How does a binder hold on to a surface that is mostly polar? Our target was a YcxB family protein from the Bacillus subtilis group, and the site combined a helix bearing charged residues and threonines with a strand and loops where lysines alternate with leucines. Water already suits polar groups well, so a binder that covers them must offer good partners in return.

The target sequence was: MQIVYRKNERLKRKRTYTINPQGIQIKFKNSDTLFQWYKVTAVTEYKRLILMKTSSSQMILIPKRFFTFENELHSFRELVTTYGQAKKLKLQS

We began with this nanobody of 114 residues: QVQLVESGGGLVQAEGSLRLSCLVSGDASNFRALGWYRQAPGKQREFVARINSDGDIKYADSVRGRFTISKDNSKKTLYLQMGSLQPEDTAVYYCRLVLSYVYWGQGTQVTVSS

In silico complex, binder last:
């Protein structure tokens, strides 16, 4: 199952997040980057955002307002819980 | 504190069966997920099967129909019944528990000879 999350801003700054069993793919302008789950070393869910760290010390920040429907946030938690390989995984209910 | 201890690994012929066990010690009553993962030499650790807190079960496509995950709450033990084993199932199998943090067992080796 694929879950696609989008930040709808002006056309020039559209950012697409694709989260699936392979990892998290981020598309922005001409950039298309796949972070496979083994590269994600920590996932922490805060009140208004989700923070992910990679093995290369990059930080991926996803505002929770990007999950338009409540079931999307639940599906994200299920994917990260099932396929994520981070040693630190702090999620809310 | 929570600890996971796997057992039941070994050498088996192709088409054979094994049952892995994972004893969960400590307080894990509020777990989010409990499952099995595996890592073959030179490969990334991959998902095999898991049970979440509401009892929902999920399998990796490569093992669906051949493997069965179950747990016995009275024995605090997670099981993986592996049938129709093939050489590509050869890996170290890890038990994984998700609470507010992630706990891994030490792993148990499964080797499937052709």
């Amino acid at each position: 199952m694929q879950i696609v999350y989008r930040k709808n801003e002006r056309l020039k700054r559209k950012r697409t997040y694709t989260i699936n069993p392979q990892g998290i793919q981020i598309k922005f302008k001409n950039s298309d980057t796949l972070f496979q789950w083994y590269k994600v070393t920590a996932v922490t869910e805060y009140k208004r955002l989700i923070l992910m760290k990679t093995s290369s010390s990059q930080m991926i920040l996803i505002p929770k307002r990007f999950f338009t429907f409540e079931n999307e946030l639940h599906s994200f938690r299920e994917l990260v819980t099932t396929y994520g390989q981070a040693k630190k995984l702090k999620l809310q209910s | 504190q929570v600890q996971l201890v796997e057992s039941g690994g070994g050498l088996v012929q192709a088409e054979g069966s094994l049952r892995l066990s994972c004893l969960v010690s400590g307080d894990a009553s509020n777990f989010r997920a409990l499952g099995w993962y595996r890592q073959a030499p030179g490969k990334q650790r991959e998902f095999v099967a898991r049970i979440n807190s509401d009892g929902d079960i999920k399998y990796a496509d490569s093992v669906r129909g051949r493997f069965t995950i179950s747990k016995d709450n009275s024995k605090k033990t997670l099981y993986l019944q592996m049938g129709s084993l093939q050489p590509e199932d050869t890996a170290v199998y890890y038990c994984r528990l998700v609470l507010s943090y992630v706990y891994w067992g030490q792993g148990t080796q499964v080797t499937v000879s052709s």

Every structure and binding outcome here was computed by a model, not measured. Numbering is sequential along each chain and follows no antibody scheme.

In the starting model, the binder's R50, in CDR2, formed a salt bridge with target E78. Its R96, in CDR3, and framework Y37 hydrogen-bonded to the target backbone around the end of the helix, while framework F47 rested on target T82 and Y83. Binder R32, in CDR1, reached target T81 and L91, and binder Y101 and V102 lay along the strand. This design was the current lead at the outset, and each variant was built on and compared with the current lead of the moment.

## Variant 1: L34I

Carrying L34I in CDR1, the binder was essentially unchanged in predicted binding. Neither leucine nor isoleucine made a lasting contact with the target, so the mutation merely rearranged a hydrophobic side chain outside the interface. It was not carried forward.

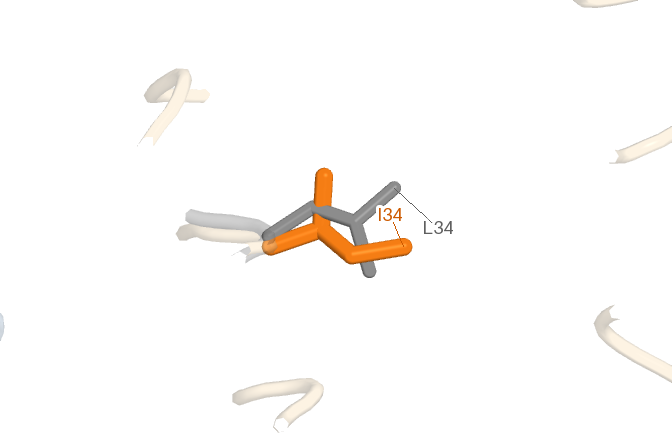
Binder mutation L34I, with the old side chain gray and the new one orange; target residues, blue in these close-ups, are too distant to appear here. Here and below, any dashes link polar atoms that lie close in one sampled model; the discussion ignores those that don't recur across predictions.

## Variant 2: R96M

Given R96M in CDR3, predicted binding dropped sharply. The arginine had hydrogen-bonded to the backbone of target T81 and G84, and with methionine the binder could not be placed reliably. Methionine is also long and flexible, but its side chain donates no hydrogen bonds, which probably explained the loss. R96 stayed.

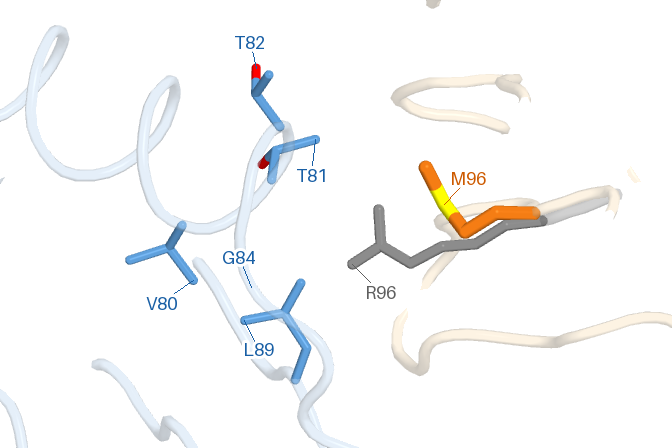
R96M beside target V80, T81, T82, G84 and L89.

## Variant 3: N52Y and K58L

Together, the CDR2 mutations N52Y and K58L were expected to weaken binding greatly. Binder N52 had only grazed target E78, while K58 had leaned on target Y83. No dependable complex emerged, so we could not tell whether the bulky tyrosine, the missing lysine or both were responsible. Neither mutation was kept.

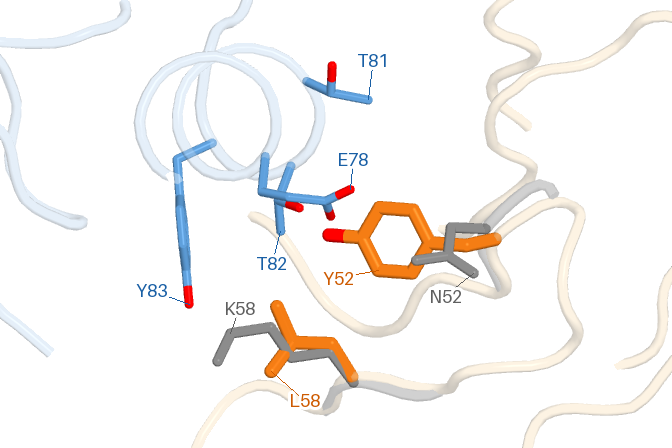
N52Y and K58L, laid onto the earlier design's pose, near target E78, T81, T82 and Y83.

## Variant 4: R50A and S100D

Changing R50A in CDR2 and S100D in CDR3 decreased the binder's predicted affinity. Alanine could supply neither R50's salt bridge to target E78 nor its hydrogen bond to target T82. Aspartate added a charge where serine had brushed target L89 and K90. Either could have hurt; the binding geometry became uncertain, and the pair was discarded.

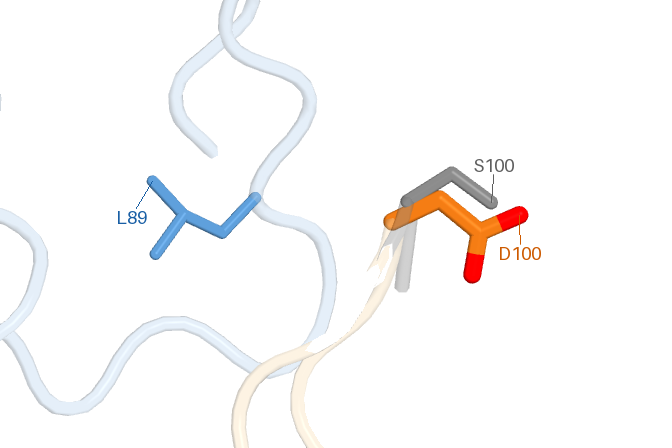
S100D next to target L89.

## Variant 5: R32T

With R32T in CDR1, modelled binding was impaired relative to the current lead. Arginine had lain against target T81 and L91 and hydrogen-bonded to the backbone of Q92. Threonine was plausibly too short to span that surface, although there was no trustworthy structure to confirm it. The current lead stood.

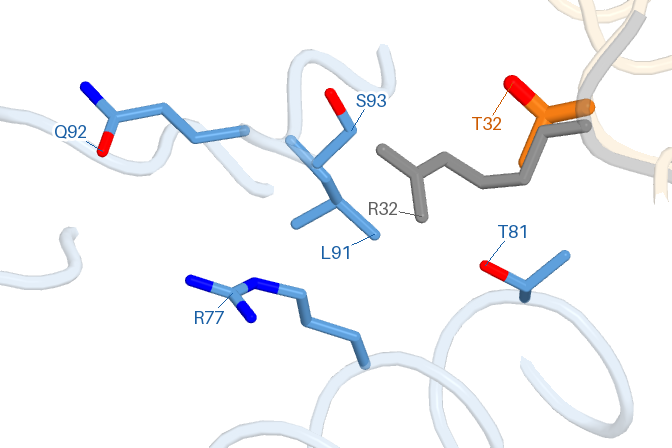
R32T with target R77, T81, L91, Q92 and S93.

## Variant 6: S100N

Computed binding, given S100N in CDR3, stayed about level. Where serine had skimmed target L89 and K90, asparagine formed a hydrogen bond from its backbone to that of L89. The new contact brought no evident benefit, and the mutation was left behind.

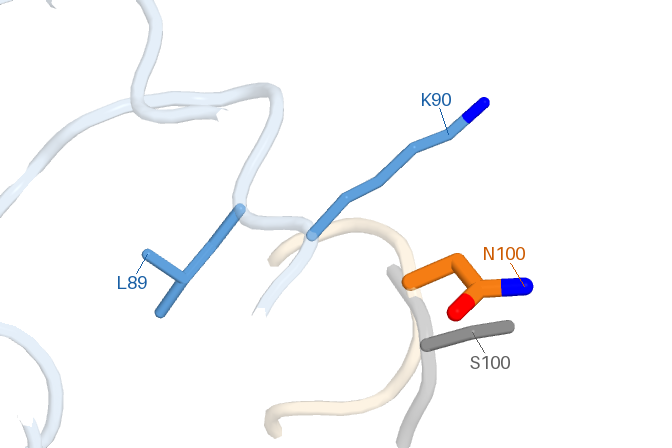
S100N alongside target L89 and K90.

## Variant 7: R50T and N52Q

R50T with N52Q, both in CDR2, was expected to weaken binding. Threonine removed the positive charge that had paired with target E78, and glutamine, replacing an asparagine at the fringe of that same glutamate, offered no substitute charge. That was a reasonable explanation, but the mutations came together and the complex was poorly defined. Both were dropped.

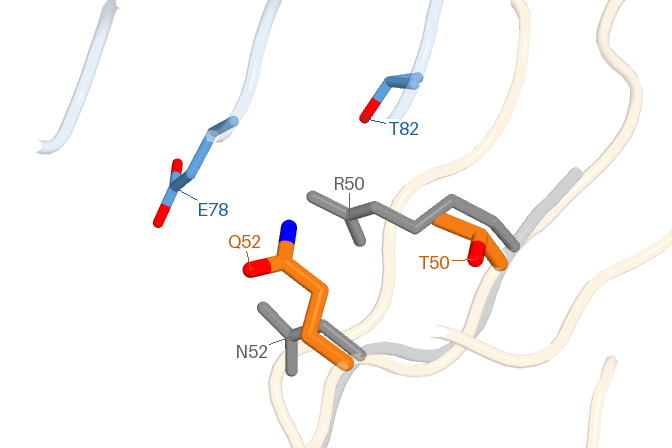
R50T and N52Q near target E78 and T82.

## Variant 8: R50E

On its own, R50E decreased the binder's predicted affinity and was rejected. It put a negative charge where arginine had engaged target E78 and T82, and no convincing arrangement was found. Repulsion may have contributed, but the variants with neutral alanine or threonine had also suffered, so the lost arginine contacts were the simpler common explanation.

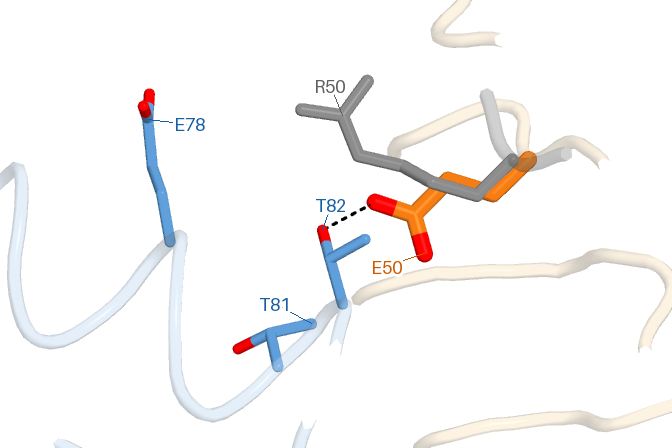
R50E with target E78, T81 and T82.

## Variant 9: R32K and Y101Q

Carrying R32K in CDR1 and Y101Q in CDR3, the binder was impaired in predicted binding. Lysine preserved the charge near target T81, L91 and Q92, but lacked arginine's flat, branched tip. Glutamine removed a ring that had rested on target K88 and K90. The binder's placement was uncertain, neither mutation could be singled out, and neither was retained.

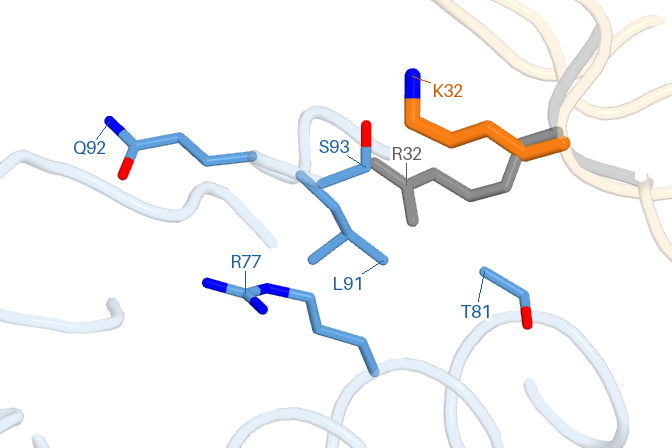
R32K among target R77, T81, L91, Q92 and S93.

## Variant 10: S100Q

Given S100Q, modelled binding stayed roughly level, and the starting design remained the current lead. Like asparagine, glutamine turned serine's glancing contact into a main-chain hydrogen bond with target L89. An amide side chain of either length apparently added little at this point in CDR3.

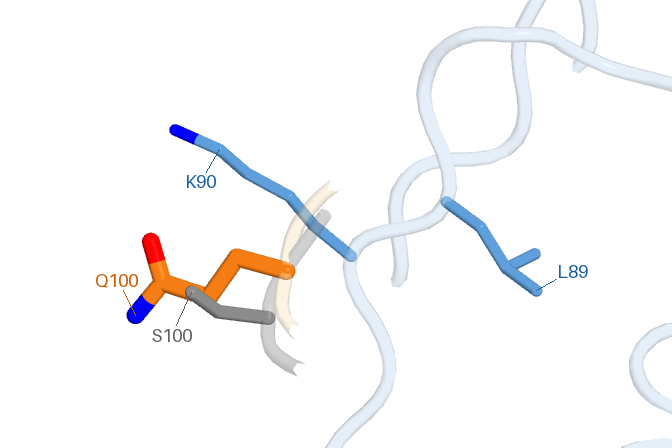
S100Q beside target L89 and K90.

## Variant 11: S53H and S100G

S53H in CDR2 with S100G in CDR3 was expected to improve binding, and this variant became the current lead. Position 53 had no persistent target contact before or after. G100 made the backbone hydrogen bond to target L89, but so had asparagine and glutamine, so the contacts did not explain the gain. Glycine's flexibility may have eased the loop against the strand, though histidine could also have contributed.

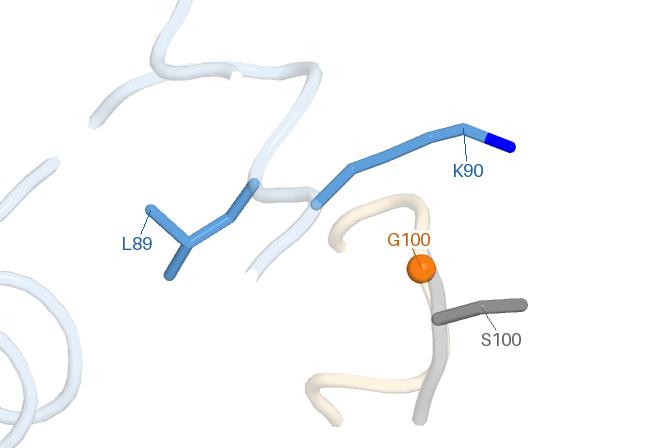
S100G with target L89 and K90.

## Variant 12: A33R and V98W

Introducing A33R in CDR1 and V98W in CDR3 did not appreciably alter predicted affinity. Alanine had scarcely reached target T81, whereas arginine formed a salt bridge with E78 and hydrogen bonds to T81 and T82. Valine had rested on target L89; tryptophan met T81 and bonded to the L89 backbone. Binder Y101 and V102 also picked up target K87.

Why no improvement? Binder R32 lost its hold on target T81, L91 and Q92, suggesting that new contacts had simply displaced old ones. The pair was not adopted.

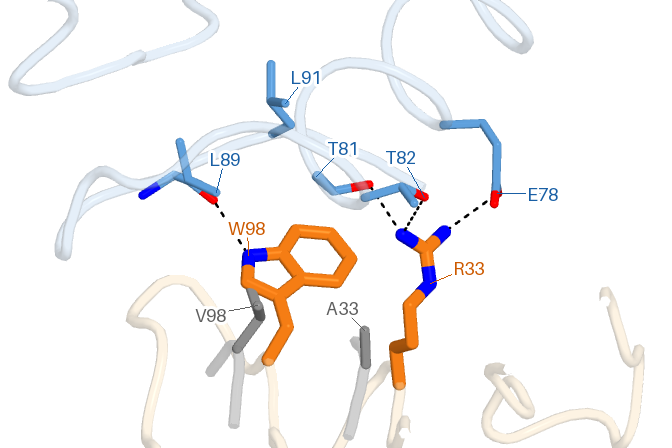
A33R and V98W with target E78, T81, T82, L89 and L91.

## Variant 13: R32Y and N52R

Carrying R32Y in CDR1 and N52R in CDR2, the binder was improved in predicted binding and became the current lead. Tyrosine gave up arginine's contacts with target T81 and Q92 but stayed against L91, a natural partner for an aromatic ring. At position 52, what had by now become a hydrogen bond to target E78 turned into a salt bridge.

Elsewhere, binder Y37 gained a hydrogen bond to the target T81 backbone, H53 reached target S93, and F47 left target Y83. The credit could not be divided between the mutations.

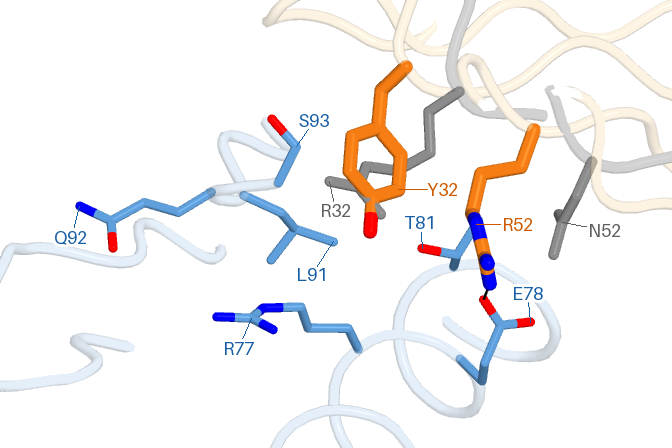
R32Y and N52R with target R77, E78, T81, L91, Q92 and S93.

## Variant 14: R96S and Y101D

Given R96S and Y101D in CDR3, computed binding dropped steeply, and the current lead stood. Serine probably could not reach the backbone of target T81 and G84 as arginine had. Aspartate removed the ring lying on target K88, and any attraction to that lysine failed to rescue the pair. The model settled on no reliable complex.

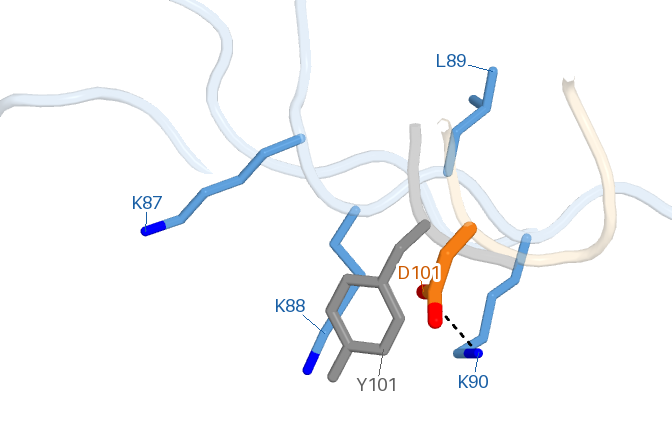
Y101D near target K87, K88, L89 and K90.

## Variant 15: H53S and G100S

H53S and G100S, which restored the original serines, were expected to weaken binding severely. Binder H53 had been resting on target S93 and G100 bonding to the target L89 backbone; with serines, the binder had no clear placement. This supported keeping histidine and glycine, again without separating their contributions.

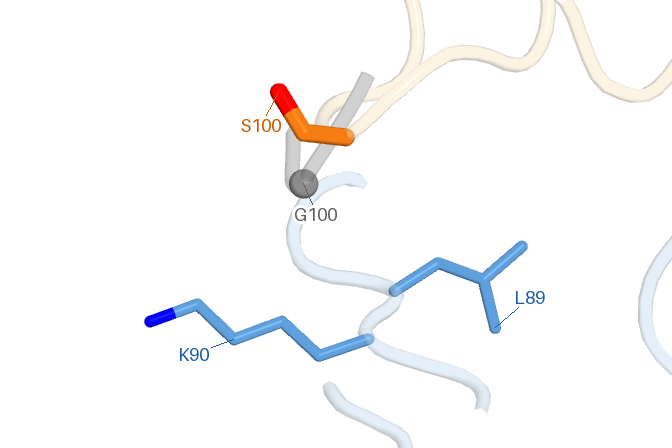
G100S beside target L89 and K90.

## Variant 16: R96N and V98F

Within CDR3, R96N and V98F greatly decreased predicted affinity and were discarded. Phenylalanine added bulk where valine had met target L89, and asparagine lacked arginine's reach toward the target T81 and G84 backbone. No credible structure resulted. Since every variant replacing R96 had fared very badly, that loss was the likelier cause.

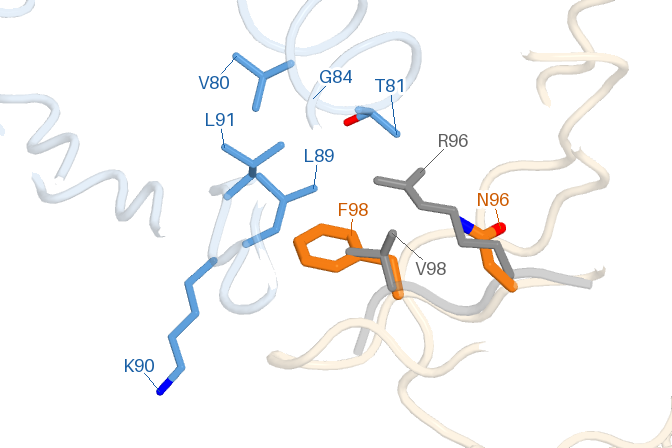
R96N and V98F, laid onto the earlier design's pose, near target T81, G84, L89 and L91.

## Variant 17: D56Y

With D56Y in CDR2, modelled binding was improved, and this variant became the current lead. Aspartate had made no stable target contact, whereas tyrosine lay against target E78. Binder R50 also settled onto target T81 and T82 and regained its hydrogen bond to T82. The ring may have supported the contacts around E78, and removing a negative charge near that glutamate may have helped too.

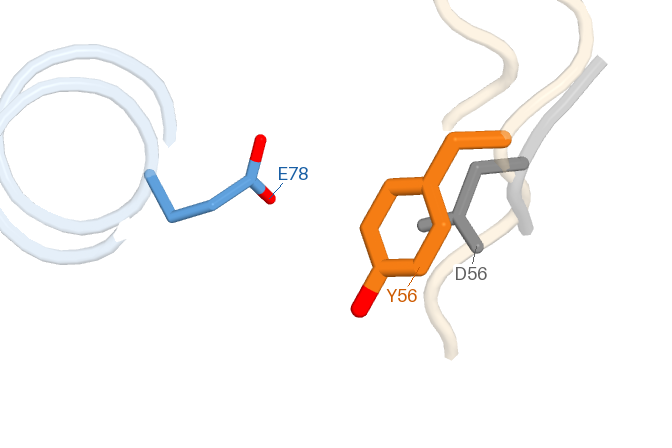
D56Y next to target E78.

## Variant 18: Y32S

Predicted binding, given Y32S in CDR1, dropped a long way, so tyrosine stayed. The mutation removed the ring that had covered target L91 and left the binder's position in doubt. Together with R32T, it suggested that a small polar side chain could not fill this space.

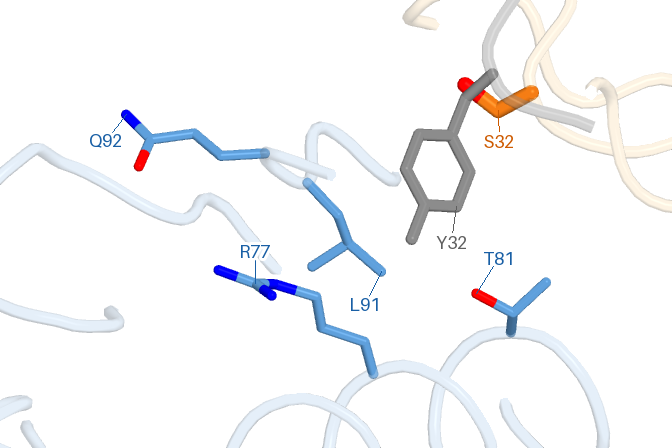
Y32S with target R77, T81, L91 and Q92.

## Variant 19: Y56S

Y56S in CDR2 was expected to weaken binding and was not kept. Serine lost tyrosine's contact with target E78, and binder R50 let go of target T81 and T82. New contacts from binder Y32 to target T81 and S93 did not compensate. Because serine is also neutral, tyrosine's advantage probably involved the ring itself, beyond the removal of aspartate's charge.

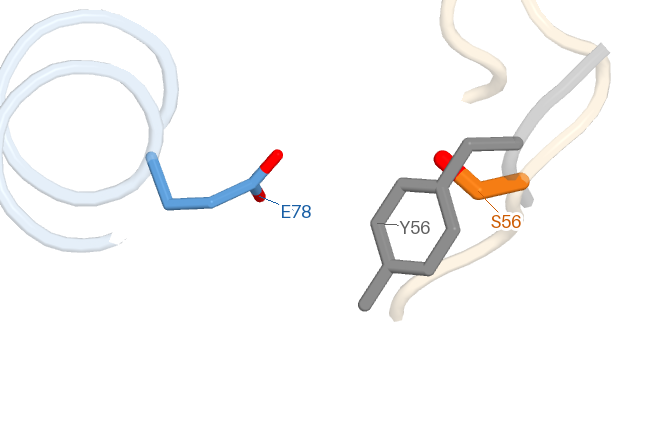
Y56S beside target E78.

## What this target wants

The best design was variant 17, carrying R32Y, N52R, S53H, D56Y and S100G. Its predicted binding was far better than that of the starting design, although the modelled interface was only moderately certain.

Its sequence was: QVQLVESGGGLVQAEGSLRLSCLVSGDASNFYALGWYRQAPGKQREFVARIRHDGYIKYADSVRGRFTISKDNSKKTLYLQMGSLQPEDTAVYYCRLVLGYVYWGQGTQVTVSS

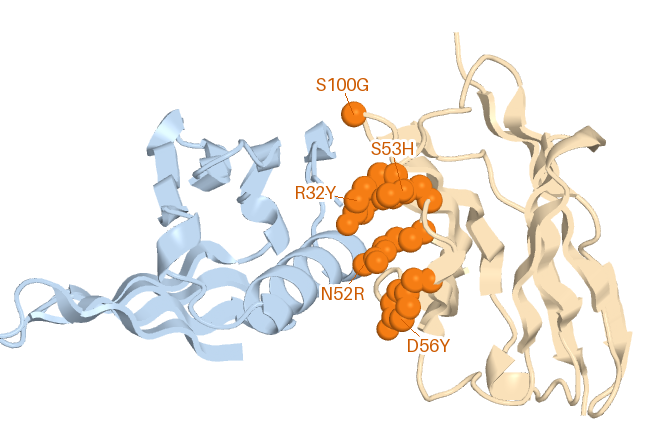
The whole final complex, with the target pale blue, the binder pale orange and side chains that differ from the start as orange spheres.

Along the target helix, the predictions favored binder arginines: R96 to hydrogen-bond to the backbone at T81, and R50 and R52 to pair with E78, though R52 was never tested alone. They also favored tyrosine at binder position 56, against target E78, and a large side chain at position 32, tyrosine in the best design, against target L91. Framework Y37 and F47 completed the contacts around target T82.

Along the strand, the favored binder paired backbone with backbone, G100 with target L89 and V102 with the adjoining K87, while V98 and Y101 offered nonpolar surface to target L89 and K88. Glycine at 100 and histidine at 53 were supported only as a pair.

The predictions argued against replacing binder R50 or R96, against small polar residues at 32 or 56, and against counting on added bulk when its new contacts come at the expense of existing ones.